User: A lone cysteine sits among the strands of the site on this target, an Imm1 family immunity protein. What does a nanobody need to fit there?

Target sequence: MNKRMLSEEAWTGSALQPVVHEDWNPALAQAALARLDGRRLTQLQLDVGQERSMLIGGGAGRFSVMICVDVDRELHTLLDPGKADTAHEDLLVGAQLGRFPANQIVSTAAALAAIYYFHAAGEASPQLSWQTEGAR

Starting nanobody: QVQLVESGGGLVQAGGSLRLSCAASGFDLSFRKVAWYRQAPGKQRELVAAIRGEINIKYADFVKGRFTISRGNAKNTVYLQMNSLSVEDTAVYYCATKGWFASISRYDYWGQGTQVTVSS

The predicted pose of the binder on its target:
Amino acid sequence: MNKRMLSEEAWTGSALQPVVHEDWNPALAQAALARLDGRRLTQLQLDVGQERSMLIGGGAGRFSVMICVDVDRELHTLLDPGKADTAHEDLLVGAQLGRFPANQIVSTAAALAAIYYFHAAGEASPQLSWQTEGAR
Amino acid sequence: QVQLVESGGGLVQAGGSLRLSCAASGFDLSFRKVAWYRQAPGKQRELVAAIRGEINIKYADFVKGRFTISRGNAKNTVYLQMNSLSVEDTAVYYCATKGWFASISRYDYWGQGTQVTVSS
């Protein structure tokens, strides 16, 4: 059974709280992605089953996208192959400003393509470019 | 200001149960990997269980269904329920967390540990 959990951030007054949705579909994920503004809302997690999670950080058209398998046995980081890995870009995620290789910051369209395939298959899309880390 | 604090350790007889807690202050655990490790005297630190999100969970082989990791996000806390304890589970238990950007580093923060002692 492949449970599908979506976790996003929501402000309640001055407090930032996680909000969890069950049985997410691509439309719900697209709406959650659009809420990420890279400033006040910067984190989104999508689960497919008990072993696979997609983590999306940033917002406003600039995203880091990772798929984590068996917590951290494998990490698949989405790449923009048109950008260099020797340049860097800053991205705010979870109140931390991170310095990323520029090719790990992807567009909304790339993030959505990764989300659609992840929803259907629970895997990194073979039509996109990924950097894989961790044990085989 | 930023710390993880373990609690719930203690002395228990073989076959008994303990519930460990890992509470974070100064940062939010909800989107982080959180792991429990243990270290017995003279041994290397070893993974016990890890969680990311609500349902992405991994256990070490020696756990064999005896332990359960879970989140209490409203309390910014991760739990380890330990059942059917044996003398071999005697160790200091540590929680650790890995942030989004810790690909260069395994873990950002470690707790100071809580002692679990299982007597026969």

Model: The starting nanobody lays Arg52 against that cysteine, the target's Cys68, while its Phe31 and Trp100 cover nearby strands. Every structure and outcome here is computed, with no binder made or measured. Numbering runs sequentially along each chain, without an antibody scheme. Each variant builds on the reference, meaning the best design so far.

User: What do S30D and R32L do in CDR1?

Model: They make binding less likely, by the model. In the reference, Ser30 rests on target Pro18 and Arg32 hydrogen-bonds to target Gln96. Leucine's side chain cannot make that bond, but the variant has no reliable pose, so the cause is uncertain.

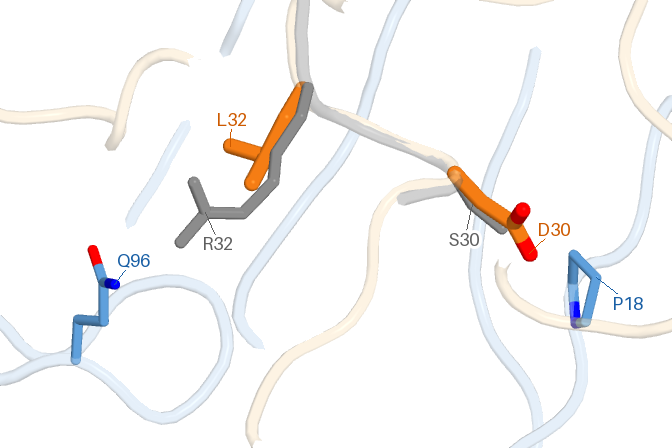
S30D and R32L beside target Pro18 and Gln96, with old side chains gray, new ones orange and target residues blue. Here and below, any dashes link polar atoms that lie close in one sampled model; the text follows the consensus of the predictions, so the two can differ.

User: How about E54P with F101W?

Model: This variant is predicted to be more likely to bind, and becomes the reference. In CDR2, Glu54 lies against target Met5 and Val20, whereas proline only grazes the surface. In CDR3, Trp101 keeps phenylalanine's contacts with target Val93 and Phe100 and trades Gly98 for Gln96. Removing a charge near target Asp47 may help, as may the broader ring, but their effects are not separated.

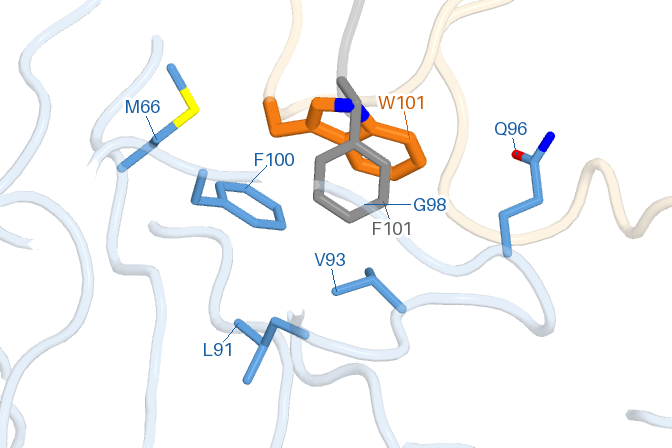
F101W near target Val93, Gln96, Gly98 and Phe100.

User: And I55D?

Model: The model finds it less likely to bind. Ile55 sits against target Met5, Asp47 and Gln50, which aspartate only brushes, and the bond from binder Asn56 to target Asp47 disappears. Lost packing and repulsion between the acids are plausible causes.

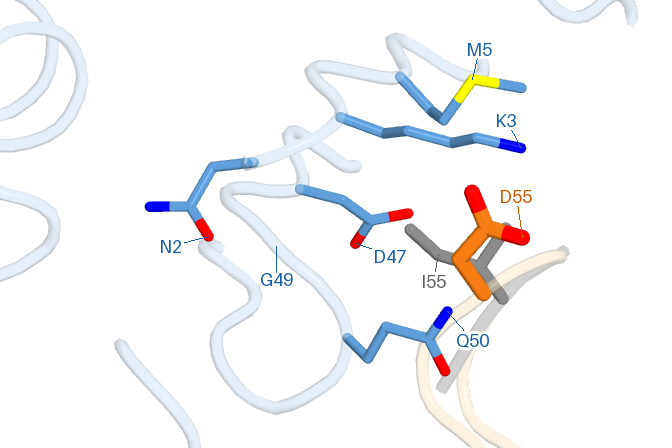
I55D beside target Lys3, Met5, Asp47 and Gln50.

User: What happens with W100F?

Model: Binding is about as likely as before, by the model, so Trp100 stays. Both rings cover the target's patch around Leu55, Met66 and Val93. Phenylalanine gives up the hydrogen bond to target Gln43 but adds contact with target Phe100, suggesting that aromatic packing matters more here than that bond.

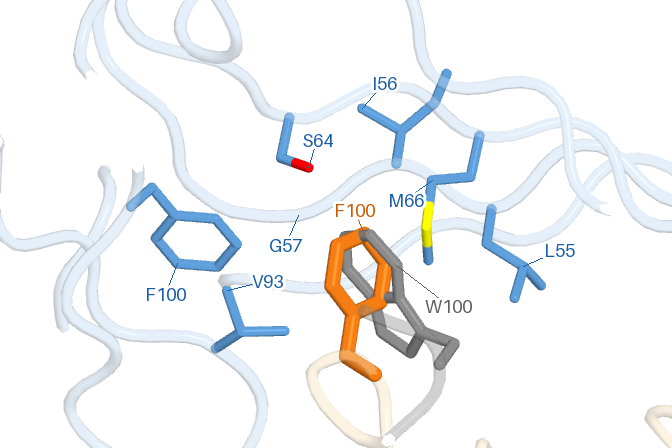
W100F among target Leu55, Met66, Val93 and Phe100.

User: Suppose F31M, R52I and I104Y come together?

Model: Then the model makes binding far less likely. The reference has Phe31 on the target strands around Ser7 and Gln43, Arg52 on target Leu55 and Cys68, and Ile104 by target Leu75 and Glu133. The variant cannot be placed with confidence, and no single mutation can be blamed.

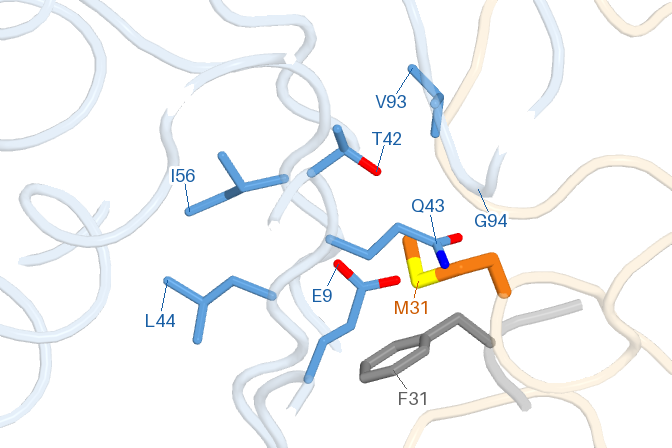
F31M laid onto the reference pose, near target Glu9, Gln43 and Leu44.

User: What about F31M with S103E?

Model: That pair is less likely to bind, according to the model. Methionine keeps most of Phe31's neighbours but loses target Glu8, and position 103 skims target Glu133 either way. A flat ring may cover the strands better, or the new glutamate may be repelled by Glu133.

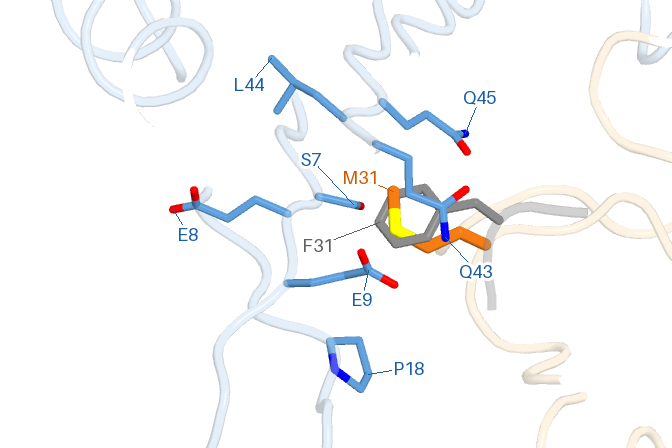
F31M against target Ser7, Glu8, Glu9 and Gln43.

User: How do K58I, W101L and Y109N fare?

Model: Binding becomes far less likely in the prediction, with no dependable pose. The mutations remove Lys58's salt bridge to target Asp70, Trp101's ring on target Val93, Gln96 and Phe100, and the tyrosine that bonds to Gln96. Any of these could matter.

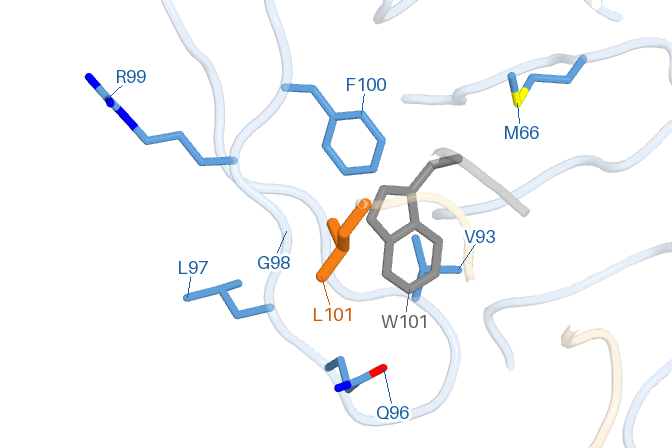
W101L laid onto the reference pose, near target Val93, Gln96 and Phe100.

User: And R52L?

Model: By the model, this variant is far more likely to bind, and it becomes the reference. Arg52 lies on target Leu55 and Cys68 and bonds to the backbone of Val71. Leucine nestles against all three, while binder Ala50 gains contact with Val71 and Asn56 bonds to the target's Glu51 backbone. This nonpolar patch probably prefers a hydrocarbon to a charge, which is costly to shield from water. The gain comes despite losing the salt bridge from binder Lys33 to target Asp72.

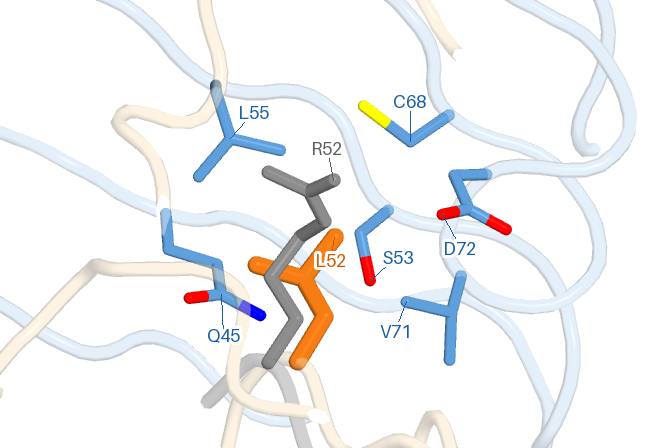
R52L beside target Leu55, Cys68 and Val71.

User: What follows from K58R and I104S?

Model: They leave the nanobody far less likely to bind, by the model. Arg58 forms a salt bridge with target Asp70, where lysine simply rests. Serine, however, loses Ile104's close fit against target Asp72, Leu75 and Glu133, along with its backbone bond to Glu133. The pose shifts, taking binder Phe31 off target Ser7 and Glu8. Either mutation could be responsible.

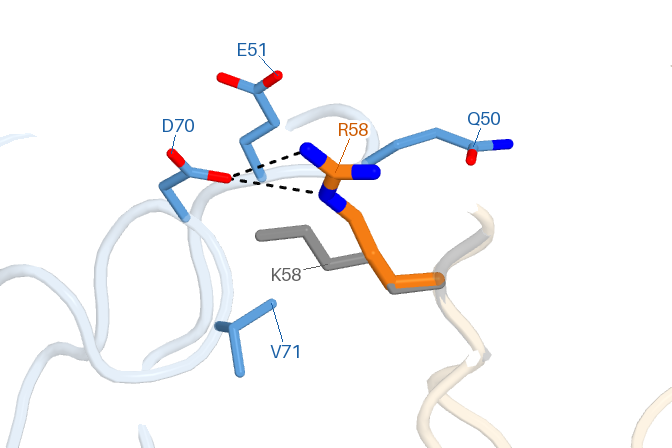
K58R near target Asp70 and Val71, with the reference laid onto the new pose.

User: What of I55D, S103K and S105P?

Model: The model rates this variant far less likely to bind and gives it no trustworthy pose. Ser103 only skims the target and Ser105 has no lasting contact. I55D is unfavorable alone in an earlier reference, and proline might also distort CDR3.

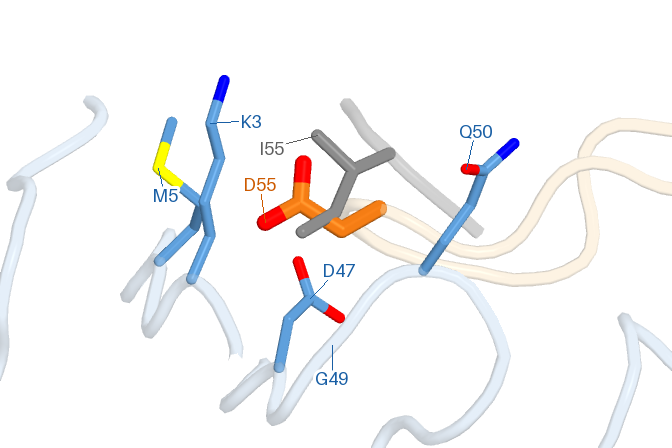
I55D laid onto the reference pose, near target Met5, Asp47 and Gln50.

User: How does K58R combine with W100F?

Model: Together they make binding far less likely, by the model. Arg58 again pairs with target Asp70, but the pose shifts, and the new phenylalanine retains only target Val93 from tryptophan's patch. Since W100F alone is neutral earlier, suspicion falls on arginine or the combination, though the reference has also changed since then.

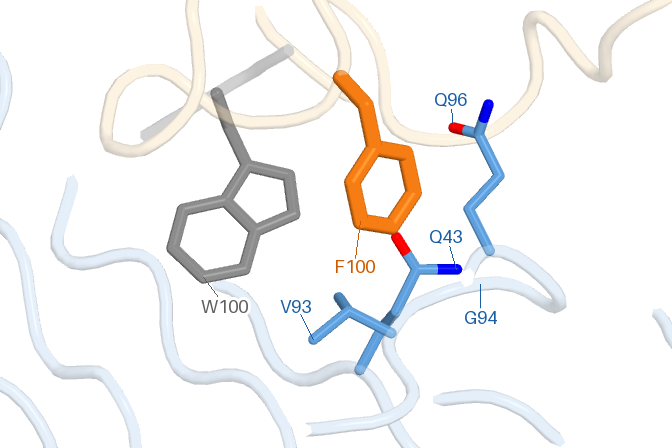
W100F near target Gln43 and Val93, with the reference laid onto the new pose.

User: And G53N with I57L?

Model: Far less likely to bind, the model says, and without a settled pose. Gly53 lightly touches target Gln45, as Ile57 does target Gln50, Asp70 and Val71. Such faint contacts do not explain the result, though the CDR2 turn may need glycine's flexibility.

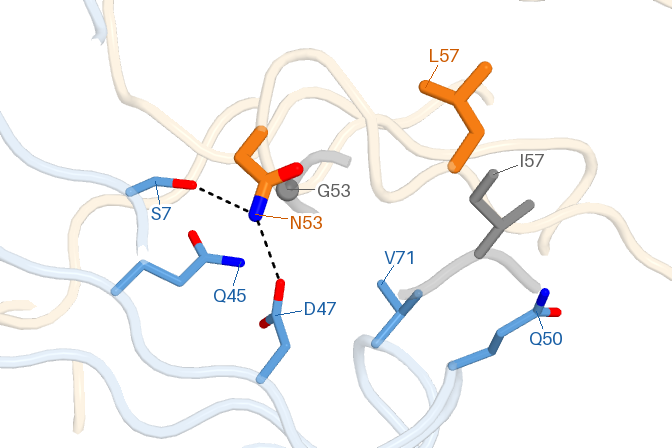
G53N and I57L near target Gln45, Gln50 and Val71.

User: What does I55D do alongside I104S?

Model: The predicted chance of binding falls sharply. No reliable pose emerges, but the reference uses these isoleucines against target Met5 and Leu75, respectively. Small polar replacements probably weaken both hydrophobic contacts at once.

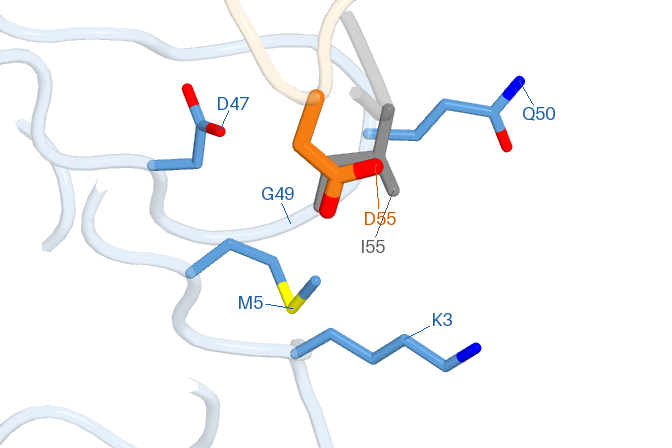
I55D overlaid on the reference pose, beside target Met5, Asp47 and Gln50.

User: How about I51V and I57F?

Model: This pair is far less likely to bind, by the model. Both isoleucines lightly touch target Val71, and neither replacement keeps a steady contact. Binder Leu52 also leaves target Cys68, so these positions may act indirectly by shaping CDR2.

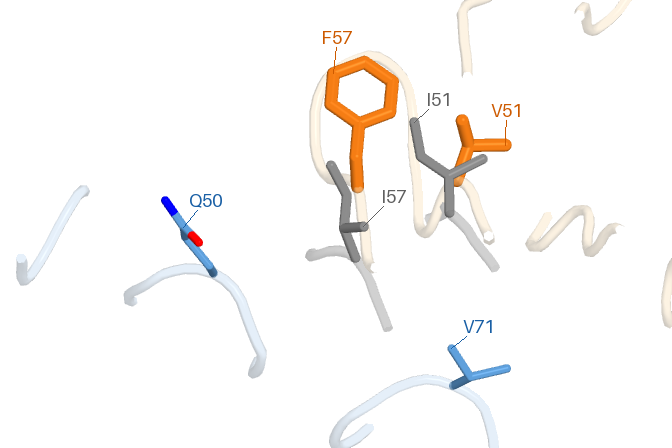
I51V and I57F near target Gln50 and Val71.

User: What about N56P?

Model: Binding is far less likely in the model, which cannot place the variant reliably. Asn56 hydrogen-bonds to target Ser53 and the backbones of Glu51 and Val71. Proline has no donor for such bonds and restricts the loop, either of which could explain the loss.

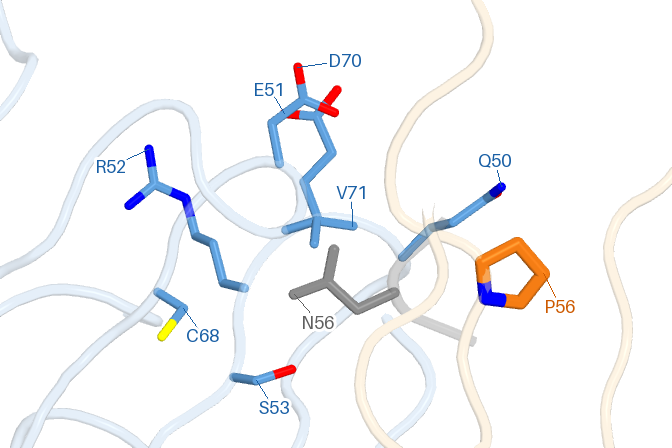
N56P laid onto the reference pose, among target Glu51, Ser53 and Val71.

User: What comes of D28T, S30D and K33V?

Model: The variant is more likely to bind, by the model, and all three mutations carry forward. Position 28 has no steady target contact before or after, and Asp30 stays on target Pro18 as serine does. Lys33 touches target Cys68, Val71 and Asp72, while valine keeps only Val71. Removing another charge beside the nonpolar patch may help, but the contacts do not settle which mutation matters.

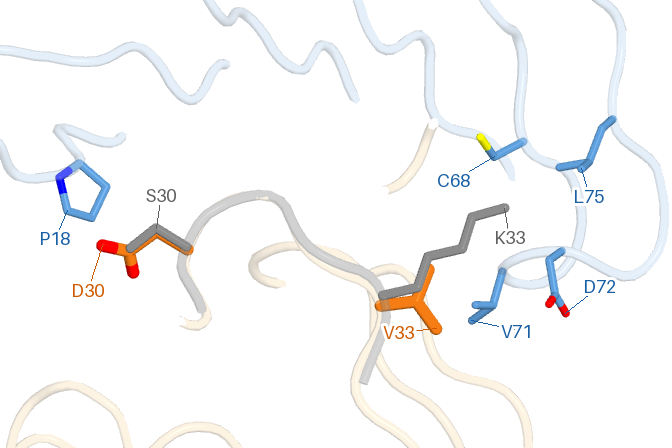
K33V and S30D near target Pro18, Cys68, Val71 and Asp72.

User: And N56K with I104N?

Model: The model judges binding far less likely. Lysine bonds to the backbones of target Gly49 and Gln50, giving up Asn56's bonds to target Ser53, Cys68 and Val71. Asn104 loses isoleucine's hold around target Leu75 and Glu133. The new bonds apparently cannot make up for these losses.

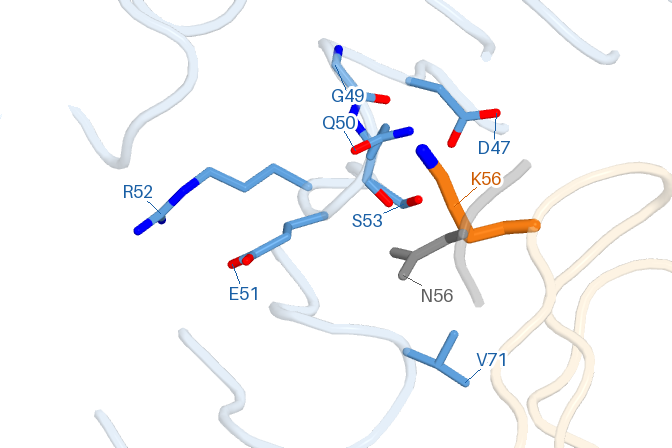
N56K among target Gly49, Gln50, Ser53 and Val71.

User: What do I55H and W100K do?

Model: They yield a variant predicted to be far less likely to bind. His55 keeps target Met5 but loses Asp47. Lys100 makes no steady contact, abandoning tryptophan's bond to target Gln43 and the patch around Leu55 and Met66. A flexible, charged chain probably suits that surface poorly, though histidine may contribute.

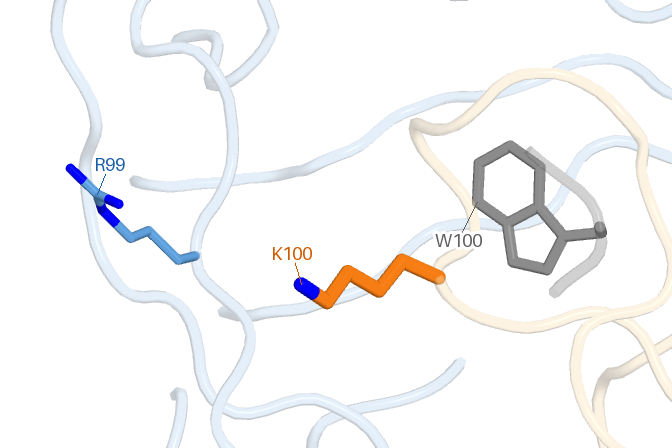
W100K near target Arg99, with the reference laid onto the new pose.

User: Which design comes out best overall?

Model: The one carrying D28T, S30D, K33V, R52L, E54P and F101W. By the model, it is far more likely to bind than the starting nanobody, and its interface is predicted with confidence.

Final sequence: QVQLVESGGGLVQAGGSLRLSCAASGFTLDFRVVAWYRQAPGKQRELVAAILGPINIKYADFVKGRFTISRGNAKNTVYLQMNSLSVEDTAVYYCATKGWWASISRYDYWGQGTQVTVSS

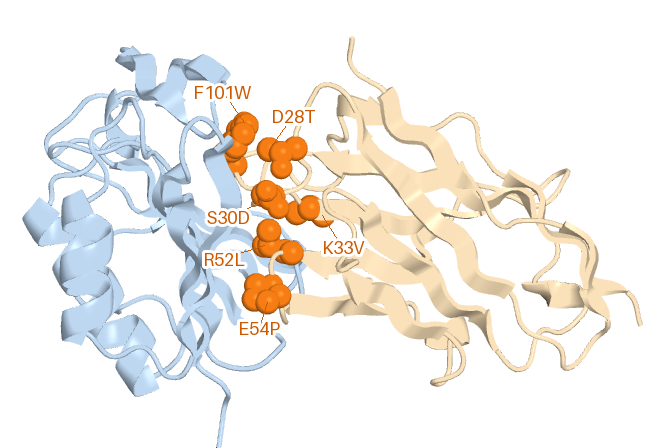
The whole final complex, with the target pale blue, the binder pale orange and side chains that differ from the start as orange spheres.

User: So what does this target want from a binder?

Model: The predictions favor nonpolar cover for its strands. The clearest case is binder Leu52 on target Leu55, Cys68 and Val71. Aromatic rings carry much of the rest: Phe31 by target Ser7 and Gln43, Trp100 by target Met66, and Trp101 by target Val93 and Gln96. Ile55 and Ile104 cover target Met5 and Leu75, while Asn56 supplies a compact amide for hydrogen bonds to target Ser53 and the nearby backbone. The evidence for binder positions 31, 101 and 104 comes only from combined mutations.

On the binder, the predictions argue against an acid at 55, arginine at 52 and proline at 56. Less directly, they disfavor lysine at 56 or 100, small polar residues at 104, arginine at 58 despite its salt bridge, and reshaping CDR2 at Ile51, Gly53 and Ile57.